The target is a Xenopus beta/gamma crystallin 'Greek key' domain-containing protein, or possibly one domain of it: MSTIELFEFRDMHGDSVSLSADSPDLSLVGFLKRAQSLRVFGEPWIAFTDLRYKGHFVVYKEGSYNSIPSVSRLISSLRIVKGGLYEPKITLYEQANYGGRAQVLQKDADSLKPYGLYKLISSHKVEKGAWVIYEGEFYTGNTMVTIAGDTTADYGKTGWCYKASSVKSIEAIDTYLTVGQS

The starting design is a 74-residue minibinder: QDEDEAERYLSATVIFYTADGELNMVIIKSRINKYDNDDDDLKKRLKRLKKKAKKVEKNFKEYNKEVDEEKKKQ

Computed backbone of the complex, before any changes:
Amino acid sequence: MSTIELFEFRDMHGDSVSLSADSPDLSLVGFLKRAQSLRVFGEPWIAFTDLRYKGHFVVYKEGSYNSIPSVSRLISSLRIVKGGLYEPKITLYEQANYGGRAQVLQKDADSLKPYGLYKLISSHKVEKGAWVIYEGEFYTGNTMVTIAGDTTADYGKTGWCYKASSVKSIEAIDTYLTVGQS
Amino acid sequence: QDEDEAERYLSATVIFYTADGELNMVIIKSRINKYDNDDDDLKKRLKRLKKKAKKVEKNFKEYNKEVDEEKKKQ
């Protein structure tokens, strides 16, 4: 079982909460913007500074983090990256419910134009790793973070139809990605 | 200097299903001061921890209801 334990103070001190599944709002467990250290067992976690997997984010692989200075007392939501970050793989589909043309990506695409799918993606499946889907080319504009096991069957229901323009895999190093927000 | 004191805590576990149907195990730990060991104080701290655990369960039930209602609007 993969878990993340958030601690109130540095060096794994103070009150704590441990979670084994995604948390869209840490106020639900009384730990919104409270963590100053953390410990990860098993698979990596993505920690977000805003609710509902928004804002800046940092990736924490298995280990103990006696301090988290870039996001100290900022963590608001969390996702587990089931299967880890290695060998990323995403399949993009032209039509909803995984229909139409499909394009498998195992590396970054700074534009979807070469694949004929620029602003045409309506569904996707993530098989491995974590990915950022961008509204603009060259990793610009609004973002959607999506991870292994995600099956987004209908971009129409999430407001992402006719928007996806570039896609980037998330790496464990340099996890302070600016994702076109504020 | 020698630090031989292990940190002591009370623990409560809340197990529930997320809105996506995944099982979540939430473990809440509250640190205990070892010099505050009288029986009444420990009972009070345990009662507080149980209250936190019940709040977590209620929060997730309410959140899951909100998610279900949003799905019906879509």

The site centres on the target strand S16 to L19, which pairs backbone to backbone with the binder's second strand. Beside it, the binder's helix covers a hydrophobic patch formed by target P24, L28 and V29, while target E5, D15 and K82 supply salt bridges. Every binding outcome here comes from scoring the interface of a predicted structure, so neither structures nor outcomes are measured.

The first step applies I27M/Q74Y to the starting design, which serves as the current lead. Binder I27 shares a backbone hydrogen bond with target S18, and the terminal Q74 has no stable contact. The pair is a predicted loss for binding. M27 keeps the backbone bond and Y74 finds no steady partner, so the contacts do not explain the drop.

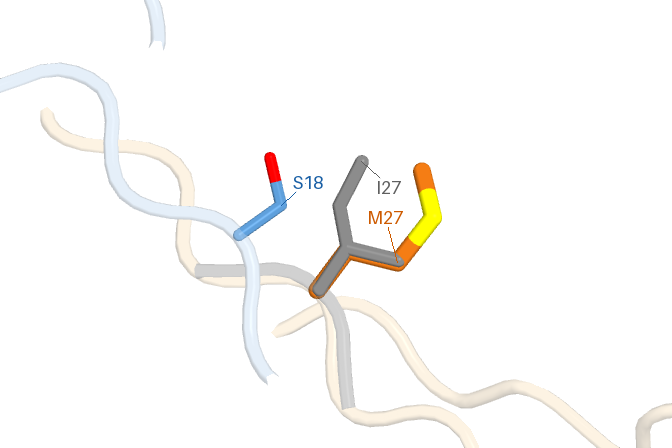
I27M beside target S18, with the old side chain in gray, the new one in orange and the target in blue. Throughout, dashed lines are the polar contacts of just the one model drawn; the text goes by what most predictions agree on, which may be fewer bonds.

E22W/V56L replaces a strand residue that forms a salt bridge with target K82 and a helix residue that rests against target V29. Of the current lead and this variant, the better predicted binder is the lead, by far. The variant cannot be placed on the target with confidence. Loss of the charge pair or crowding near target V29 could each be responsible.

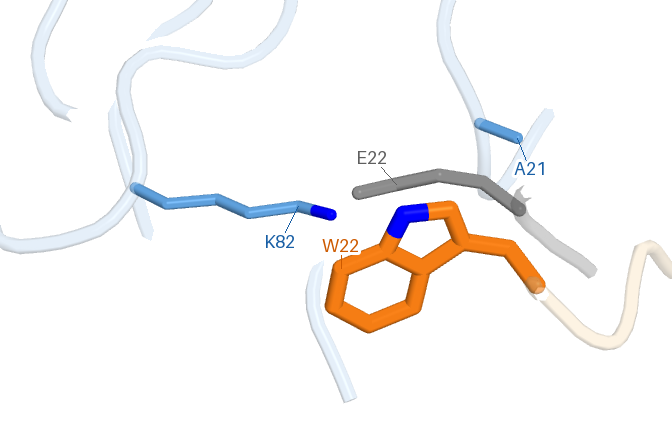
E22W with target A21 and K82.

K29E reverses the charge of a binder residue that pairs with target E5 and hydrogen-bonds to the backbone of target S16. Scoring suggests much poorer binding, and no reliable pose emerges. A carboxylate facing target E5 would probably turn an attraction into a repulsion right beside the paired strands.

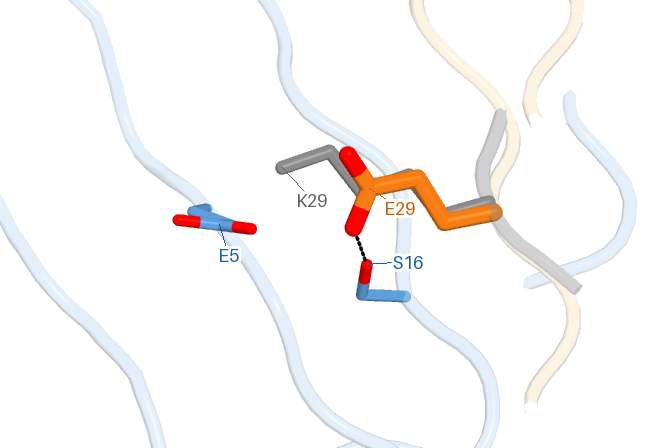
K29E with target E5 and S16.

The next change is V26M, where the binder's strand lies against target L19 and V29. The predicted outcome is a steep decline. The modelled complex is too uncertain to give contacts, but methionine may be too long for the space that valine fills. It also lacks the beta branching that favors a strand.

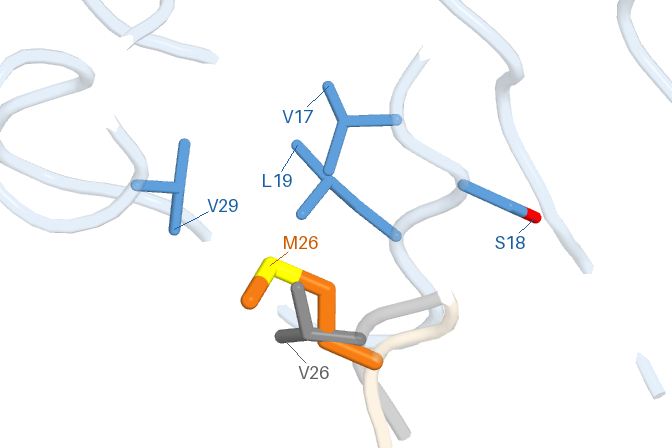
V26M among target V17, S18, L19 and V29.

K29R/F60Y alters both the binder's partner for target E5 and the helix ring that covers target L28 and V29. The pair is predicted to be about binding-neutral, and the lead stays. R29 retains the salt bridge and backbone bond but sits near the like-charged target R39. Y60 covers the same patch, while binder V26 loses touch with target L19. Both substitutions may be harmless, or their effects may cancel.

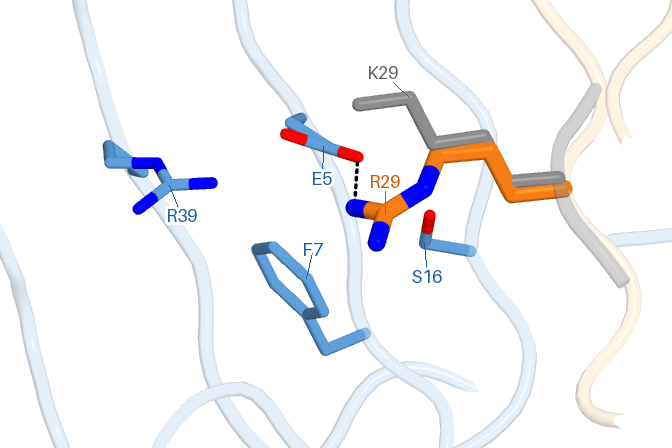
K29R with target E5, F7, S16 and R39.

In I28V/R31K, the old isoleucine only grazes target S16 and V17, and the arginine hydrogen-bonds through its backbone to target D15. Between the variant and the current lead, the prediction favors the lead. V28 and K31 reproduce those contacts, which leaves the decline without a clear cause.

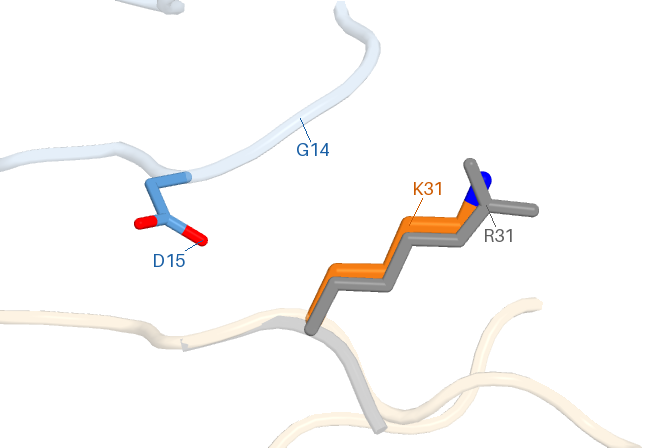
R31K with target G14 and D15.

R31V puts a short, branched side chain at the binder position whose backbone bonds to target D15. Scoring points to better binding. V31 keeps that bond and also settles against target G14, and farther along the strand the backbone of binder L23 gains a hydrogen bond to target S20. Valine plausibly fits close to the glycine and steadies the strand. R31V is carried forward into the current lead.

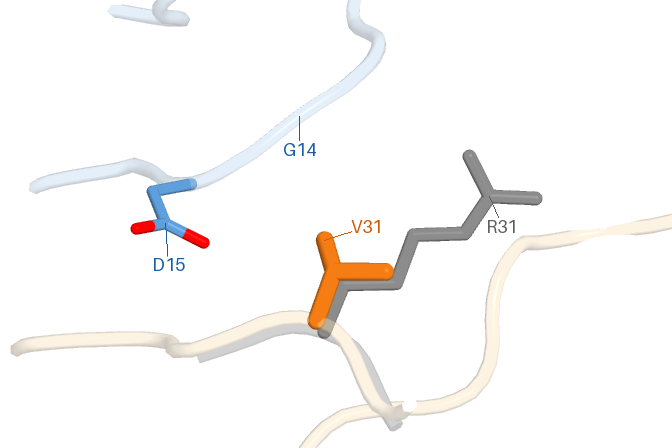
R31V with target G14 and D15.

T18N/S30K changes two binder residues at the margin, T18 in slight contact with target A21 and S30 with target D15. The computed outcome is essentially no change, so neither is kept. N18 remains marginal, while K30 lies against target D15 and forms a salt bridge with it. Binder M25 gains a backbone bond to target S20, but binder L23 and N24 lose hydrogen bonds around target S20 and A21. The gains and losses may offset each other.

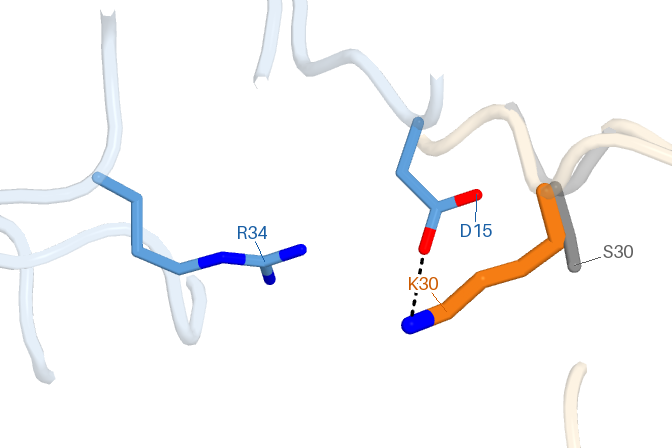
S30K with target D15 and R34.

D41E/F60Y makes two substitutions in the binder's helix, where D41 has no lasting target contact and F60 covers target L28 and V29. Together they are a predicted gain for binding. E41 stays free and Y60 covers the same residues. The differences lie elsewhere: binder E7 gains a hydrogen bond to target H13, and binder N24 and M25 gain bonds to target S20 as L23 loses its own. The binder may seat better overall, though neither substitution can be credited alone. The current lead becomes R31V/D41E/F60Y.

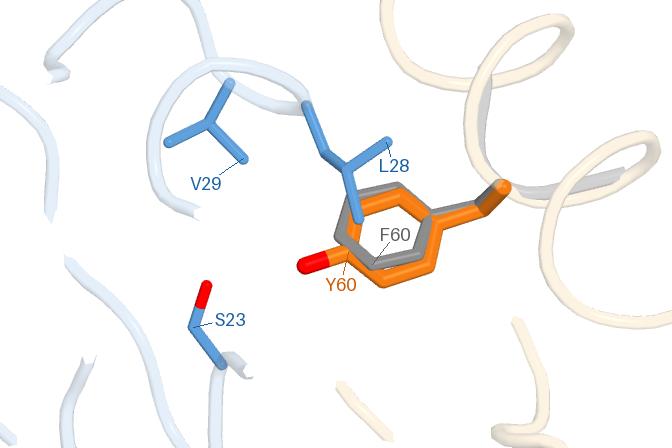
F60Y with target S23, L28 and V29.

E7Q/L23N acts on binder E7, which touches and hydrogen-bonds to target H13, and on L23, which skims target S20 and A21. The current lead is the better predicted binder of the two. Q7 still touches target H13 but bonds to the backbone of target G14 instead, and N23 skims only S20. Binder I27 gains contact with target S18, while N24 loses its bond to target A21. The rearranged hydrogen bonds or asparagine's weak preference for strands could account for the drop.

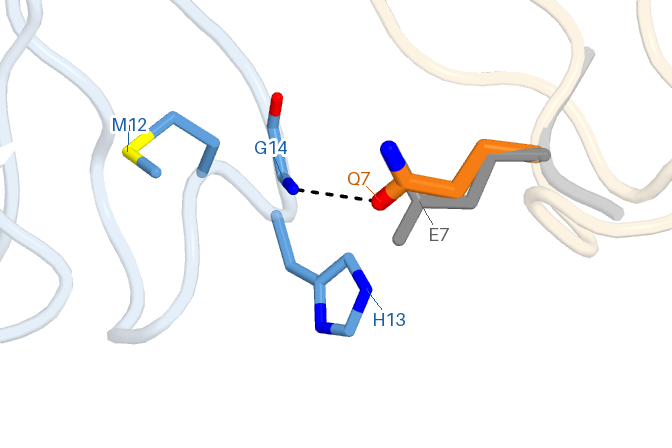
E7Q with target M12, H13 and G14.

S30K is now made on its own, at a binder serine that still only brushes target D15. Scoring suggests far poorer binding. This time K30 makes no stable contact, and binder E7 comes away from target H13. Since the same lysine formed a salt bridge alongside T18N in the earlier lead, its effect seems to depend on the surrounding sequence.

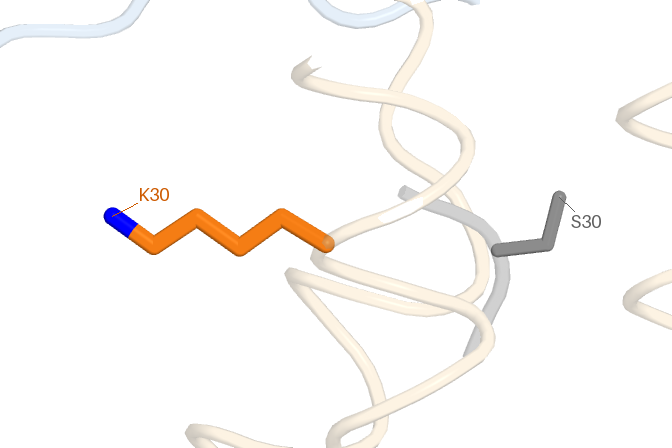
S30K, with the old binder laid onto the new pose and no target residue near enough to draw.

With K29L, a hydrophobic side chain replaces the binder lysine that engages target E5 and S16. The result is a large predicted decline. The pose shifts, and L29 lies against target V17 with neither the salt bridge nor the backbone bond. Binder M25 and V26 pick up contacts with target A21 and S20, but binder E7 leaves target H13 and binder E22 leaves target K82. Taken with the glutamate and arginine variants, this suggests that a positive charge here helps hold the strands in register.

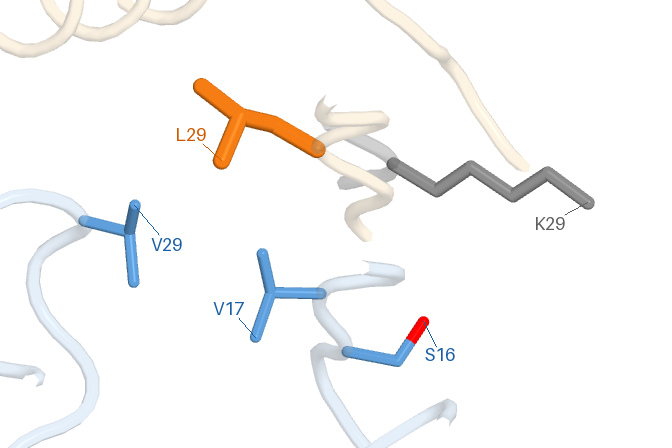
K29L with target S16, V17 and V29, the old binder laid onto the new pose.

I27T/K44E changes the binder residue paired with the backbone of target S18, along with a helix lysine that has no steady contact. It is a loss for predicted binding. T27 keeps the pairing and E44 stays unengaged. Binder L23 regains its bond to target S20, but the E7 bond to target H13 and an N24 bond to target S20 disappear, and binder K29 nears the positive target R39. These indirect changes may explain the cost, which cannot be assigned to either substitution.

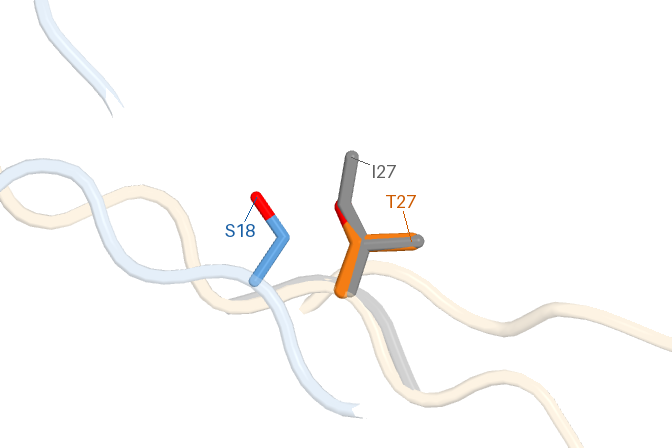
I27T with target S18.

E3Y places an aromatic ring in the binder's N-terminal loop, where the glutamate has no consistent contact with the target. Of the two designs, the current lead is expected to bind much better. Y3 makes no steady contact either, yet the pose moves and binder M25 loses its backbone pairing with target S20. The local contacts do not account for so large an effect.

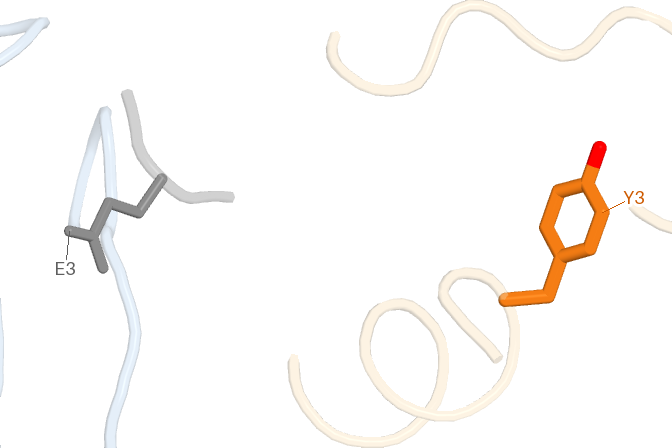
E3Y, with the old binder overlaid on the new pose and no target residue within drawing range.

E7D/I28F shortens the binder side chain that bonds to target H13 and enlarges one that lightly touches target S16. Scoring indicates much weaker binding. D7 no longer holds the target, while F28 presses on target V17 and V29. At target S20, binder L23 gains a hydrogen bond and N24 loses one, and binder K52 approaches the like-charged target R34. Aspartate may be too short to reach the histidine, or the new ring may disturb the fit despite its added contacts.

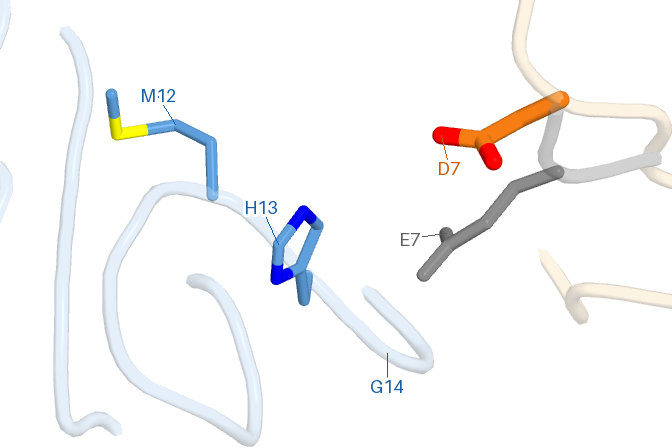
E7D with target M12, H13 and G14.

Another step introduces D4V/M25L. Binder D4 has no regular partner, whereas M25 leans on target M1 and bonds through its backbone to target S20. The modelled outcome is a decline in binding. V4 stays unengaged, and L25 keeps the M1 contact and a bond to S20 but loses the backbone-to-backbone pairing. Binder N24 also gives up a bond to target S20. A loosening of this end of the strand is a plausible cause, although D4V may contribute.

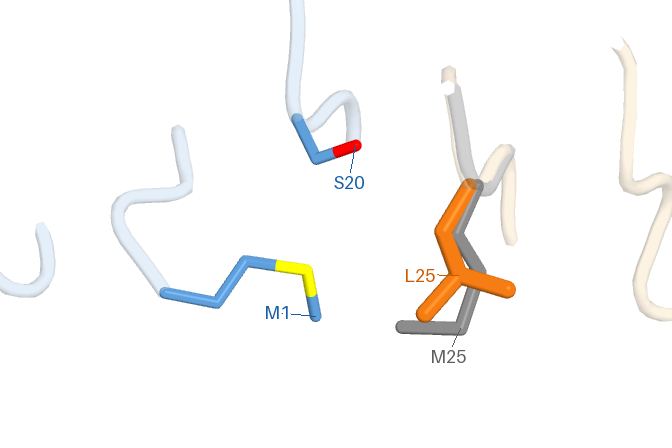
M25L with target M1 and S20.

Y63A/Q74M removes the binder ring that lies across target P24 and L28, and replaces a terminal glutamine that just reaches target K157. It is a large predicted loss for binding. A63 scarcely meets target L28, M74 has no stable contact, and binder E7 loses its hydrogen bond to target H13. Uncovering the hydrophobic patch is the likeliest reason, though Y63A is not tested alone.

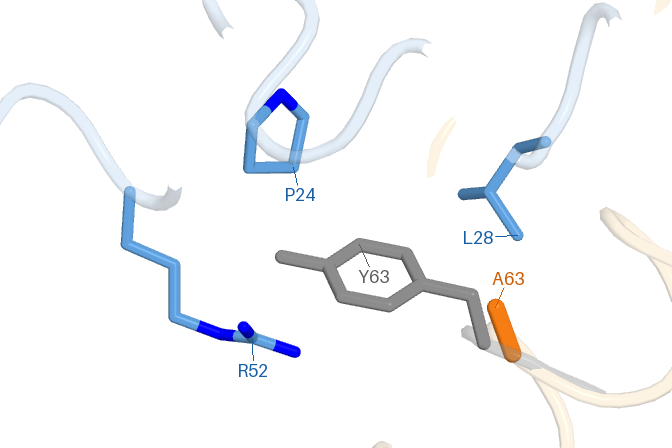
Y63A with target P24, L28 and R52.

V26T swaps a methyl group for a hydroxyl on the binder residue nestled against target L19 and V29. The better predicted binder is the current lead, by a wide margin. The variant yields no dependable pose. Threonine has nearly the shape of valine, so the penalty probably comes from burying a polar group among hydrophobic ones. With V26M, this suggests that both size and polarity matter here.

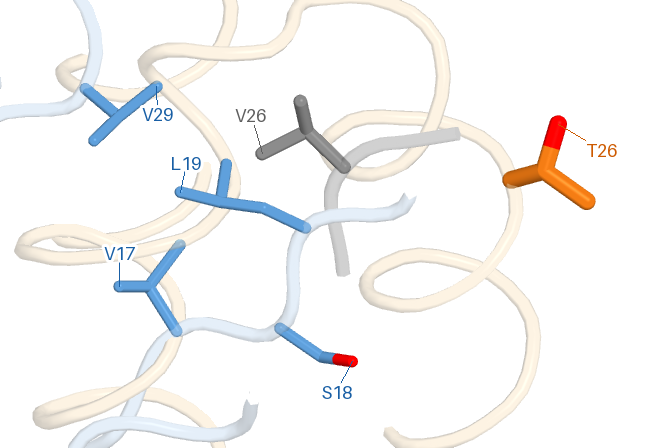
V26T with target V17, S18, L19 and V29, the variant laid onto the earlier design's pose.

The best design overall carries R31V/D41E/F60Y, has a confidently modelled interface and is predicted to bind far better than the start: QDEDEAERYLSATVIFYTADGELNMVIIKSVINKYDNDDDELKKRLKRLKKKAKKVEKNYKEYNKEVDEEKKKQ

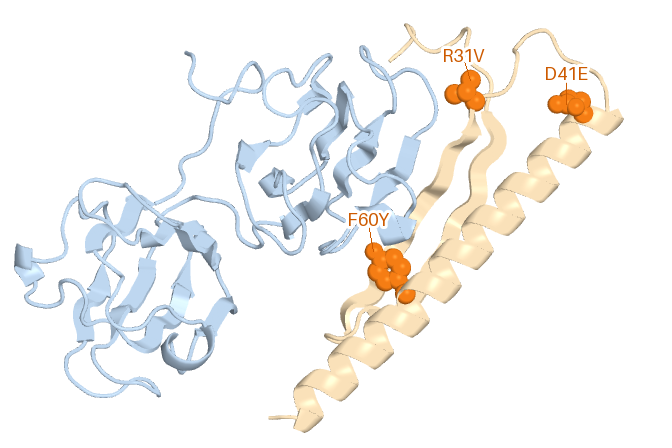
The whole final complex, with the target in pale blue, the binder in pale orange and the side chains that differ from the start as orange spheres.

Against this target, the predictions favor a binder strand whose backbone pairs with target S20, S18 and S16 through positions 25, 27 and 29. Along that strand they favor a small, nonpolar valine at 26 against target L19 and V29, a positive side chain at 29 facing target E5, and valine at 31 against target G14. Polar contacts flank the pairing, with binder E22 at target K82, binder N24 at target S20 and A21, and binder E7 at target H13. On the helix, V56, N59 and aromatic rings at 60 and 63 cover target P24, L28 and V29. The support for tyrosine over phenylalanine at 60 comes only in combination with D41E.

The predictions disfavor a longer or polar side chain at binder position 26, loss of the positive charge at 29 and, in the best design, lysine at 30 or tyrosine at 3. Designs that replace binder E7, E22, M25, I27, I28, V56 or Y63 also fare worse, though each of these is changed only as part of a pair. An added contact does not guarantee better predicted binding, and a position with no target contact is not necessarily free to change.